The target is a plasmid stabilization system protein from Methylocystis.

Target sequence: MNAFIQRSARDDIIQHYLYFLEVESPDLADRFLVAMNQAVDKIAGAPLAGSPRHFANPALAGLRMWRIEGFDQIRVYYVVRNDVFTIVRILHNRRDLGAIFEDQDLDEPEME

Starting nanobody, numbered sequentially along the chain like the target: EVQLVESGGGLVQAGGSLRLSCVASGIISSSNPMAWYRQPPGNERDWVATIYRDLLIYADSVKGRFTVSRDNAKNTLYLQMNSLEPEDTATYYCWDKDNKIWGQGTLVTVSS

Computed backbone of the complex, before any changes:
Amino acid sequence: MNAFIQRSARDDIIQHYLYFLEVESPDLADRFLVAMNQAVDKIAGAPLAGSPRHFANPALAGLRMWRIEGFDQIRVYYVVRNDVFTIVRILHNRRDLGAIFEDQDLDEPEME
Amino acid sequence: EVQLVESGGGLVQAGGSLRLSCVASGIISSSNPMAWYRQPPGNERDWVATIYRDLLIYADSVKGRFTVSRDNAKNTLYLQMNSLEPEDTATYYCWDKDNKIWGQGTLVTVSS
């Protein structure tokens, strides 16, 4: 199944990557990005195997969570729509998810 | 096994432009995170830019002057370098973060 990484998730990736690069090391930043992409590949192989998450925001109906192996403190949140799964956010597990997802929008996949 | 070969380096005057290429000899996924690094003479290897799918992240020192692109049909990663400065003098390497493979490097010398 094809992945669509929406703008808010792209911003999350950049924030995590630069944090690791600036605060930790280039090696840890590289390992994060590789581990995150491996999670995306595993979701692509089994999109409905992720853990369901329920929030009041109806735009997020069917939201699922996937763990990033080796980075258990950071989670991938996604929805499946038609033949695409949209990665909505990539968030630290201590964030206030209710507040974040209250106003979270879904982007439309672009044709490319 | 994937191998990476950089090319396009050379001598250029300050303010000039060069385009580097990194050709993969094997098939690589377009989703594989890749990067450009550079090693100035007598110094450590510095991160330049990262590409992951259509996400582009640049070091502050090259933002606005350097552009990364990928041609998936040719298994080729590009680095367009504009407004070159003497401080950009280095051996430039491409790096496959997933396979942990470095290219052999291509030398860029920027004269004042």
């Amino acid at each position: 199944m094809n992945a669509f990484i929406q703008r808010s998730a792209r911003d999350d990736i950049i924030q995590h990557y630069l944090y690791f690069l600036e605060v930790e090391s280039p090696d840890l930043a590289d390992r994060f990005l590789v581990a995150m992409n491996q999670a995306v590949d595993k979701i692509a192989g089994a999109p409905l195997a992720g853990s369901p998450r329920h929030f009041a925001n109806p735009a997020l109906a069917g939201l699922r969570m996937w763990r990033i192996e080796g980075f258990d403190q950071i989670r991938v949140y996604y929805v499946v729509r038609n033949d695409v799964f949209t990665i909505v956010r990539i968030l630290h597990n201590r964030r206030d998810l209710g507040a974040i997802f209250e106003d979270q929008d879904l982007d439309e996949p672009e044709m490319e | 096994e994937v191998q990476l070969v950089e090319s396009g380096g050379g001598l250029v005057q300050a303010g000039g432009s060069l385009r580097l290429s990194c050709v993969a000899s094997g098939i690589i996924s377009s989703s594989n995170p890749m990067a450009w690094y550079r090693q100035p003479p007598g110094n450590e290897r510095d991160w330049v830019a990262t590409i992951y799918r259509d996400l582009l992240i640049y070091a502050d020192s090259v933002k606005g002057r350097f552009t990364v692109s990928r041609d998936n049909a040719k298994n080729t990663l590009y680095l367009q370098m504009n407004s070159l400065e003497p401080e950009d003098t280095a051996t430039y390497y491409c790096w496959d973060k997933d396979n942990k493979i470095w290219g052999q490097g291509t030398l860029v010398t920027v004269s004042s």

All structures and binding outcomes here come from computed models, and none has been measured.

## Variant 1: position 54

Q: Asp54, in the binder's CDR2, forms a salt bridge with target Arg10. What does p.Asp54Tyr do?

A: It is expected to hurt badly, so the starting design stays. Tyr54 touches target Ile5 and hydrogen-bonds to Asn37, but the salt bridge disappears. The binder shifts, and its Tyr52 loses contact with target Met36 and its hydrogen bond to Asn37. A large neutral ring probably suits this spot poorly.

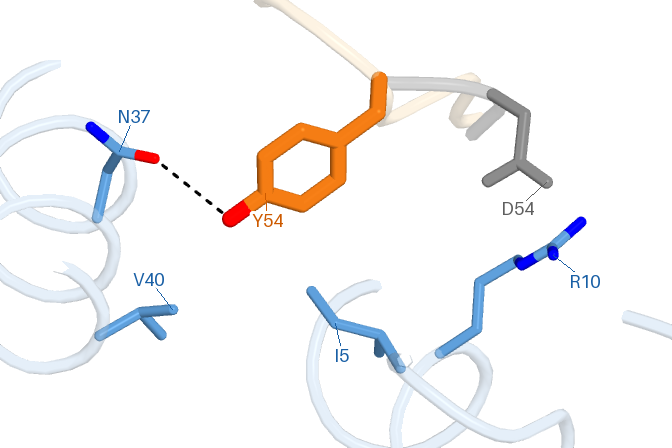
p.Asp54Tyr near target Ile5, Arg10 and Asn37, with the old side chain gray, the new one orange and target residues blue. Throughout, dashed lines are the polar contacts of just the one model drawn; the text follows the consensus of the predictions, so the two can differ.

## Variant 2: position 57

Q: Binder Ile57, in CDR2, rests against Ile14, Tyr17 and Leu18 on a target helix. How does p.Ile57Thr fare?

A: Predicted binding is reduced, and Ile57 stays. Threonine keeps only the Tyr17 contact. Its small, polar side chain is probably a poor partner for this greasy patch.

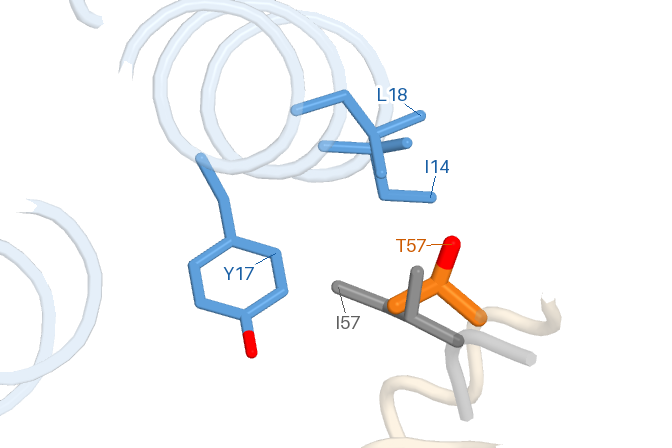
p.Ile57Thr beside target Ile14, Tyr17 and Leu18.

## Variant 3: position 57

Q: What if the same binder isoleucine, against target Ile14, Tyr17 and Leu18, undergoes p.Ile57Val?

A: Predicted binding is essentially unchanged, and the edit is not adopted. Valine gives up Tyr17 but holds Ile14 and Leu18. It resembles threonine in shape, with a methyl in place of the hydroxyl, which suggests that nonpolar character matters here.

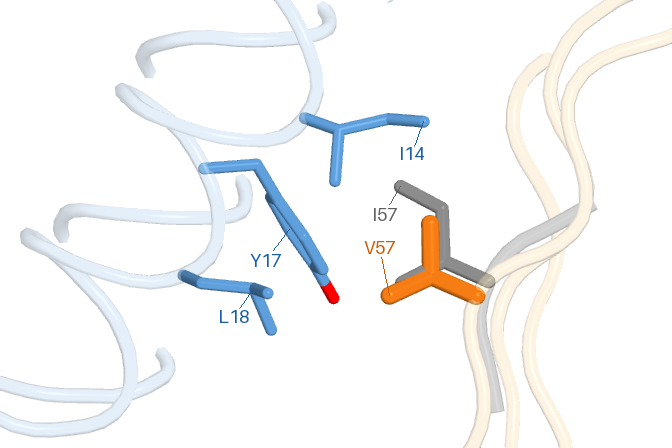
p.Ile57Val beside target Ile14, Tyr17 and Leu18.

## Variant 4: position 33

Q: Pro33, in the binder's CDR1, touches target Leu33. What follows from p.Pro33Met?

A: The variant is expected to be a much weaker binder, so proline stays. Methionine reaches target Asp30 as well as Leu33, but the binder moves. Its Trp95 loses a hydrogen bond to Asp30, while its Tyr52 and Leu55 part from target Met36 and Ile14. Compact, rigid proline may let the neighboring loops sit properly.

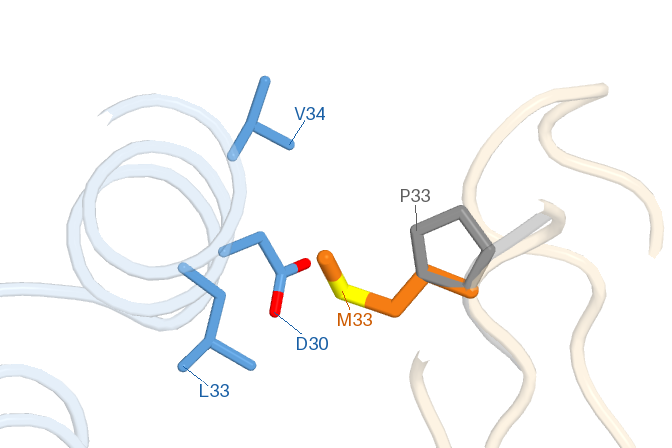
p.Pro33Met near target Asp30, Leu33 and Val34, with the old binder laid onto the new pose.

## Variant 5: position 31

Q: Binder Ser31, in CDR1, only grazes target Asn37 and Asp41. Does p.Ser31Asn matter?

A: Predicted binding stays about the same, and serine is retained. Asparagine is just as loosely engaged with both residues, so this polar exchange seems to add and remove little.

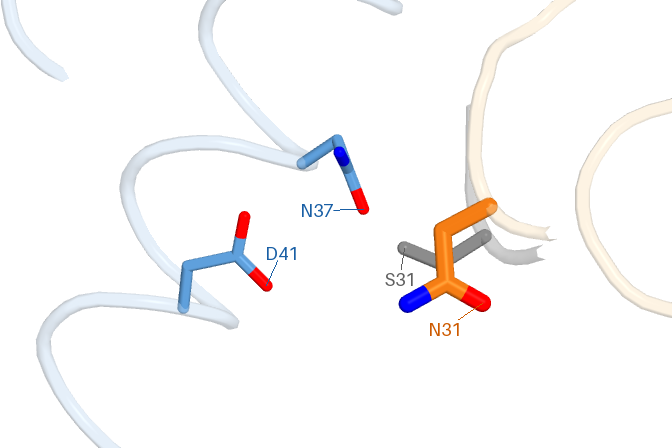
p.Ser31Asn near target Asn37 and Asp41.

## Variant 6: position 57

Q: Binder Ile57 covers target Ile14, Tyr17 and Leu18. What is the effect of p.Ile57Leu?

A: Predicted binding is sharply reduced, and Ile57 remains. Leucine keeps Ile14 and Tyr17 but misses Leu18. Being nonpolar is apparently not enough: isoleucine and valine branch next to the backbone, whereas leucine branches farther out and may fit less well.

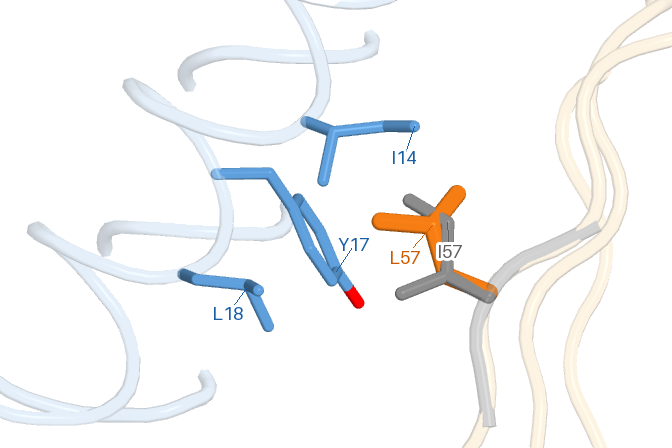
p.Ile57Leu beside target Ile14, Tyr17 and Leu18.

## Variant 7: position 50

Q: Thr50, in the binder's CDR2, lies against target Tyr17 and hydrogen-bonds to it. What happens with p.Thr50Glu?

A: This edit is expected to hurt greatly and is dropped. The model cannot place the binder reliably, so new contacts are unknown. A longer, charged side chain may be hard to accommodate so close to the tyrosine ring.

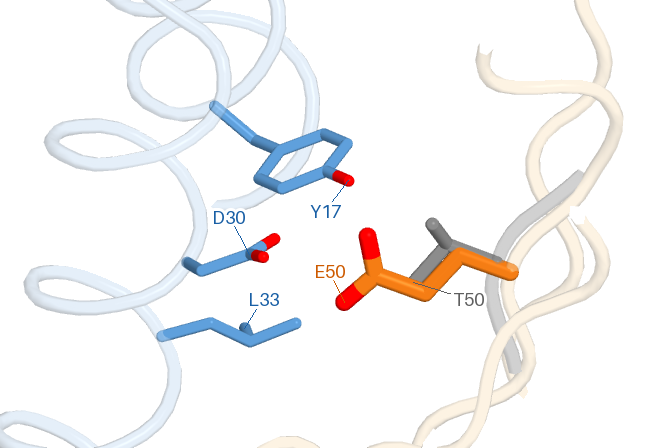
p.Thr50Glu near target Tyr17, Asp30 and Leu33, with the variant laid onto the earlier design's pose.

## Variant 8: position 52

Q: Binder Tyr52, in CDR2, contacts target Ile5, Leu33, Met36 and Asn37, and hydrogen-bonds to Asn37. What does p.Tyr52Thr bring?

A: A far weaker binder is expected, so Tyr52 stays. No trustworthy bound arrangement emerges. Threonine is probably too short to span the gap from the target's Ile5 strand to the helix bearing Leu33 and Met36.

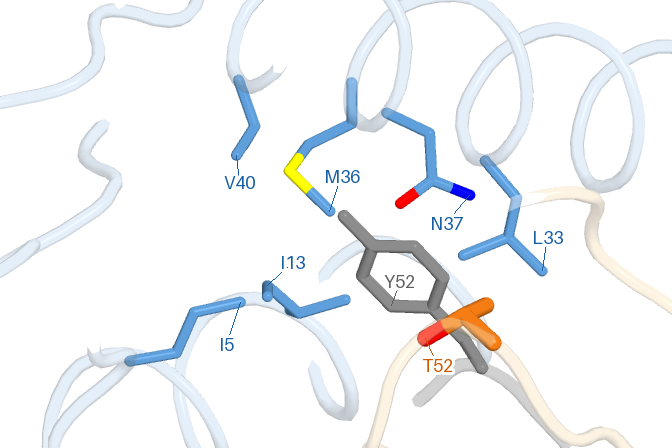
p.Tyr52Thr with target Ile5, Leu33, Met36 and Asn37.

## Variant 9: position 52

Q: Starting again from binder Tyr52, which touches target Ile5, Leu33, Met36 and Asn37, how does p.Tyr52Asn do?

A: Predicted binding is greatly reduced, and the edit is discarded. Asparagine preserves the Asn37 hydrogen bond and the Leu33 contact but loses Ile5 and Met36. The hydrogen bond seems insufficient without a ring to cover the nonpolar surface.

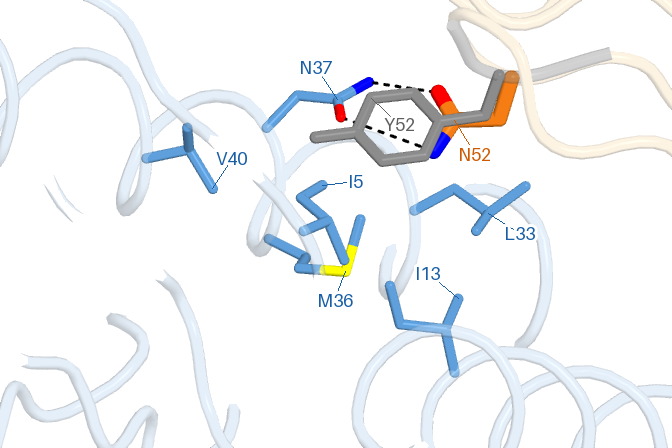
p.Tyr52Asn with target Ile5, Leu33, Met36 and Asn37.

## Variant 10: position 54

Q: Binder Asp54 pairs with target Arg10. What comes of p.Asp54Asn?

A: It is expected to hurt considerably, so aspartate stays. Asparagine, similar in size but neutral, makes only faint contact with Arg10. Together with the tyrosine result, this suggests that the negative charge matters in this design.

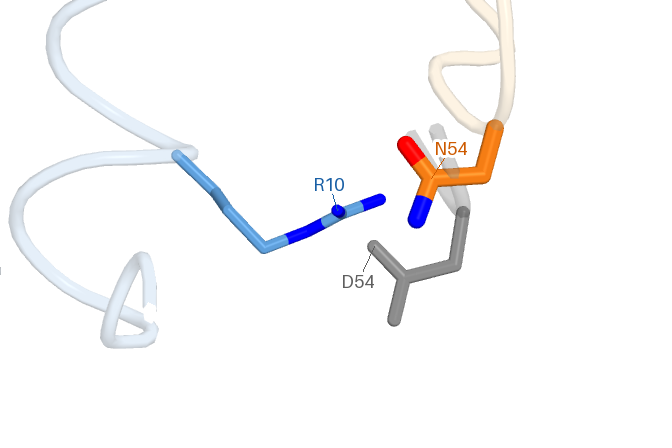
p.Asp54Asn beside target Arg10.

## Variant 11: position 98

Q: Asp98, in the binder's CDR3, lightly brushes target Val34 and Gln38. What does p.Asp98Asn do?

A: Predicted binding is improved, and this becomes the best design so far. Asn98 only skims Val34, and binder Tyr52 loses its contact with target Leu33, so the contacts do not explain the gain. One possibility is that less negative charge suits a loop facing acidic residues such as target Asp30.

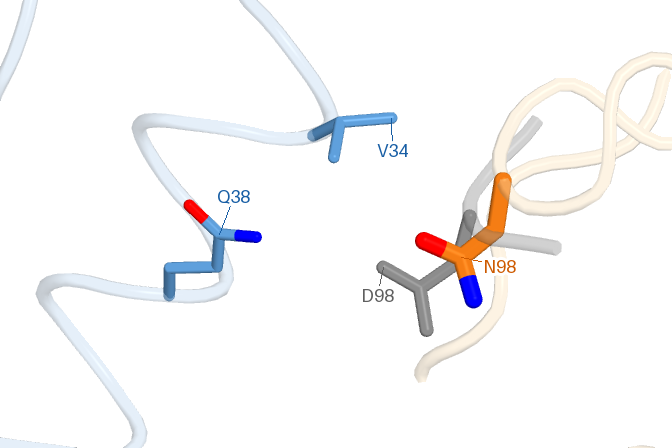
p.Asp98Asn near target Val34 and Gln38.

## Variant 12: position 53

Q: In the best design so far, CDR2 residue Arg53 hydrogen-bonds to target Asn37 and forms a salt bridge with Asp41. How does p.Arg53Tyr compare?

A: The variant is expected to be a much weaker binder, and arginine stays. Tyrosine touches target Ile5 but makes neither polar link. A new hydrogen bond from the backbone of binder Ser31 to Asn37 does not compensate. The stiff, bulky ring may fit poorly where a flexible chain sat.

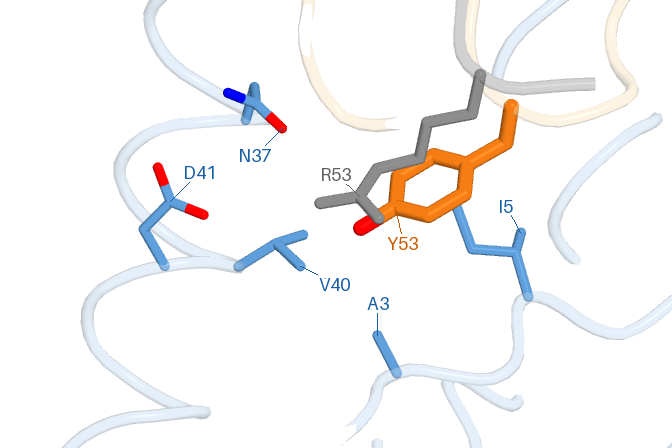
p.Arg53Tyr near target Ile5, Asn37, Val40 and Asp41.

## Variant 13: positions 31, 50, 57 and 97

Q: Binder Ser31 grazes target Asn37, Thr50 hydrogen-bonds to Tyr17, and Ile57 covers Ile14, Tyr17 and Leu18. The binder's CDR3 residue Lys97 hydrogen-bonds to target Tyr17, touches Leu33 and forms a salt bridge with Asp30. What do p.Ser31Gly, p.Thr50Ala, p.Ile57Glu and p.Lys97Gly do together?

A: They are expected to hurt severely, and none is kept. The model finds no dependable placement for the binder. Stripping side chains from around Tyr17 while putting a charge on its greasy patch is a plausible cause, but no single edit can be blamed.

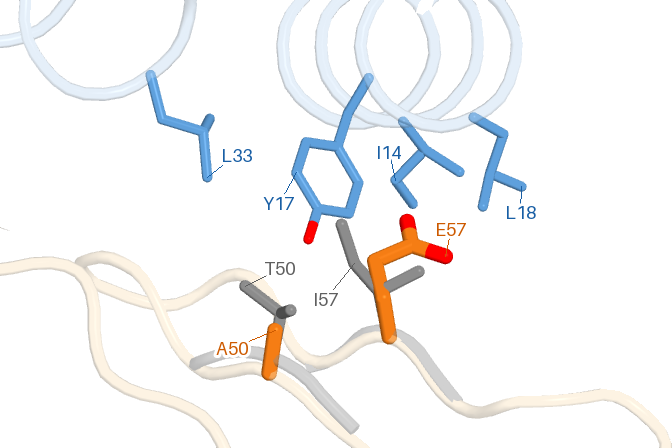
p.Ile57Glu and p.Thr50Ala near target Ile14, Tyr17 and Leu18, with the variant laid onto the earlier design's pose.

## Variant 14: position 57

Q: Binder Ile57 still meets target Ile14, Tyr17 and Leu18. What about p.Ile57Tyr?

A: Predicted binding is much reduced, so isoleucine stays. Tyrosine touches Ile14 and Tyr17 but not Leu18. The binder's framework Trp47 also loses Leu18, and its Arg53 loses the hydrogen bond to target Asn37. The ring probably crowds its neighbors. Every single edit here that gives up Leu18 is predicted to weaken binding.

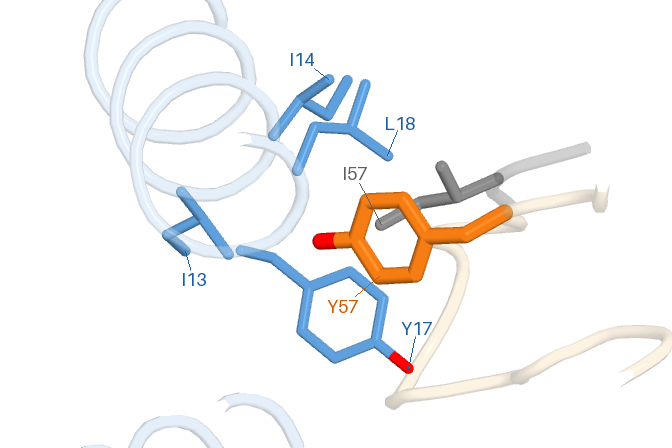
p.Ile57Tyr beside target Ile13, Ile14, Tyr17 and Leu18.

## Variant 15: position 52

Q: Binder Tyr52 now touches target Met36 and Asn37, with a hydrogen bond to the latter. What does p.Tyr52Trp do?

A: This variant is expected to be a stronger binder and becomes the best design so far. Tryptophan keeps those interactions and adds target Ile5, Ile13, Leu33 and Val40. Binder Pro33 and Arg53 also gain contacts, with target Val34 and Val40 respectively. The larger ring likely fills a nonpolar hollow that tyrosine fills only partly and that threonine and asparagine leave open.

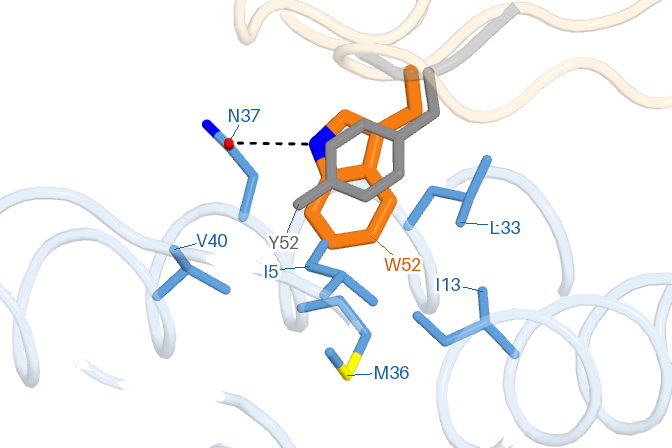
p.Tyr52Trp among target Ile5, Ile13, Leu33, Met36, Asn37 and Val40.

## Variant 16: positions 31, 55, 97 and 100

Q: Binder Ser31 now hydrogen-bonds to target Asn37, and Leu55 in CDR2 touches target Arg10, Ile13 and Ile14. In CDR3, Lys97 engages target Tyr17, Asp30 and Leu33, while Lys100 has no consistent partner. How do p.Ser31Lys, p.Leu55Val, p.Lys97Met and p.Lys100Arg fare together?

A: The set is expected to help, and all four edits enter the best design so far. Lys31 forms a salt bridge with target Asp41 and a backbone hydrogen bond to Asn37, while Arg100 pairs with target Asp27. Met97 lies against Tyr17, Asp30 and Leu33 without lysine's hydrogen bond or salt bridge. Val55 keeps Arg10 and Ile13 but loses Ile14.

Binder Asp54 also loses its salt bridge to Arg10, so that link appears dispensable in this setting. The new charge pairs may outweigh the losses, though no edit can be credited individually.

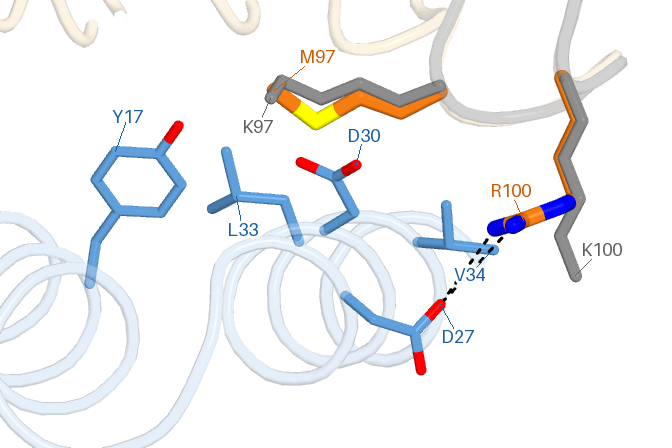
p.Lys97Met and p.Lys100Arg near target Tyr17, Asp27, Asp30 and Leu33.

## Variant 17: position 53

Q: Binder Arg53 now touches target Ile5 and Val40, besides bonding to Asn37 and Asp41. What is the result of p.Arg53Leu?

A: Predicted binding is about unchanged, and Arg53 is retained. Leucine keeps only Ile5, so arginine's polar links seem unnecessary here, perhaps because binder Lys31 now engages Asn37 and Asp41 too. Tyrosine's earlier cost could reflect either its shape or the different design it was tried in.

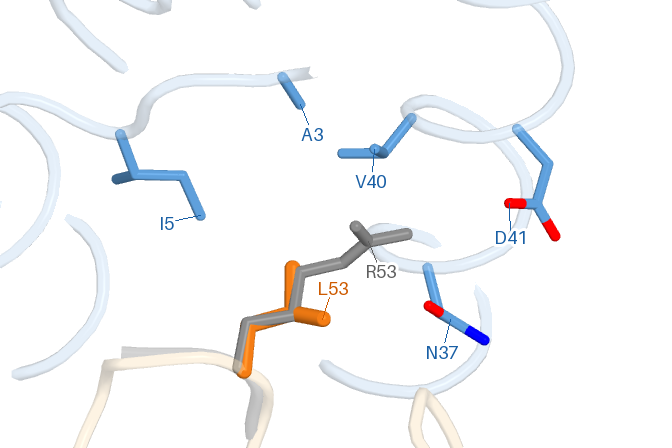
p.Arg53Leu near target Ile5, Asn37, Val40 and Asp41.

## Variant 18: position 97

Q: Binder Met97 lies against target Tyr17, Asp30 and Leu33. What does p.Met97Leu change?

A: It is expected neither to help nor to hurt appreciably, so methionine stays. Leucine holds Asp30 and Leu33 but loses Tyr17, and binder Arg53 drops its hydrogen bond to target Asn37. Either nonpolar side chain seems to cover enough of this surface.

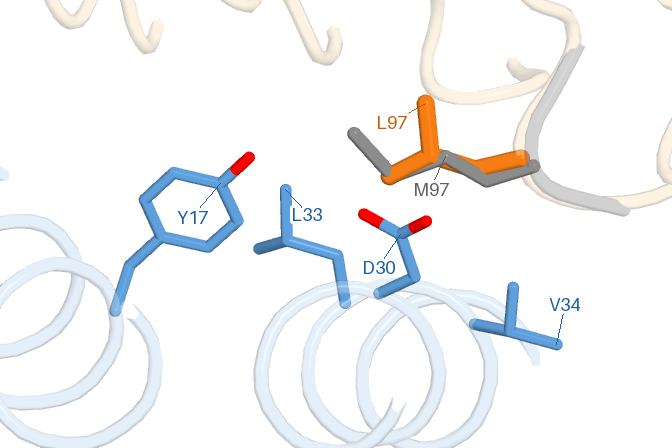
p.Met97Leu beside target Tyr17, Asp30 and Leu33.

## The final design

The best design overall is variant 16, carrying p.Ser31Lys, p.Tyr52Trp, p.Leu55Val, p.Lys97Met, p.Asp98Asn and p.Lys100Arg. It is expected to be a much stronger binder than the starting nanobody, and its interface is modelled with confidence.

Final sequence: EVQLVESGGGLVQAGGSLRLSCVASGIISSKNPMAWYRQPPGNERDWVATIWRDVLIYADSVKGRFTVSRDNAKNTLYLQMNSLEPEDTATYYCWDMNNRIWGQGTLVTVSS

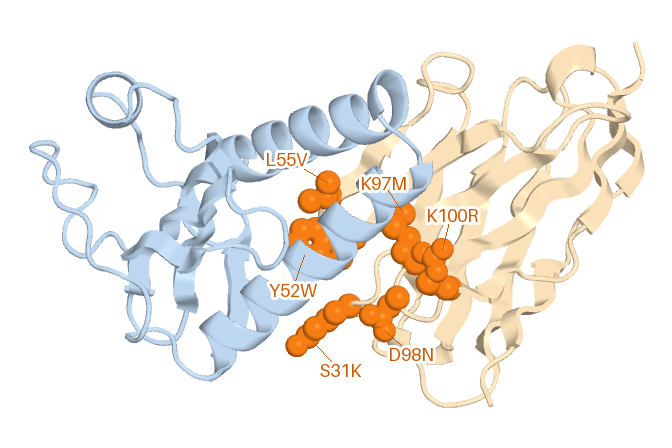
The final complex, with the target pale blue, the binder pale orange and side chains that differ from the start as orange spheres.

## What this target wants

The predictions favor close coverage of two largely nonpolar areas. The hollow around target Ile5, Ile13, Leu33, Met36 and Val40 suits a large aromatic at binder position 52, with tryptophan the best tried. The patch at target Ile14, Tyr17 and Leu18 suits isoleucine or valine at binder position 57, alongside Trp47 and Thr50. Binder position 97 accepts methionine or leucine against target Leu33, and position 33 favors proline over methionine.

Around this core, the favored design sets binder Lys31 and Arg100 against target Asp41 and Asp27, though these edits were tried only within a group. It also has Trp95 hydrogen-bonded to target Asp30, and neutral asparagine at position 98. Aspartate is the preferred residue tried at binder position 54, even though its salt bridge does not last.

On the binder, the predictions disfavor small polar residues at 52, glutamate at 50, tyrosine at 53 or 54, asparagine at 54, and threonine, leucine or tyrosine at 57.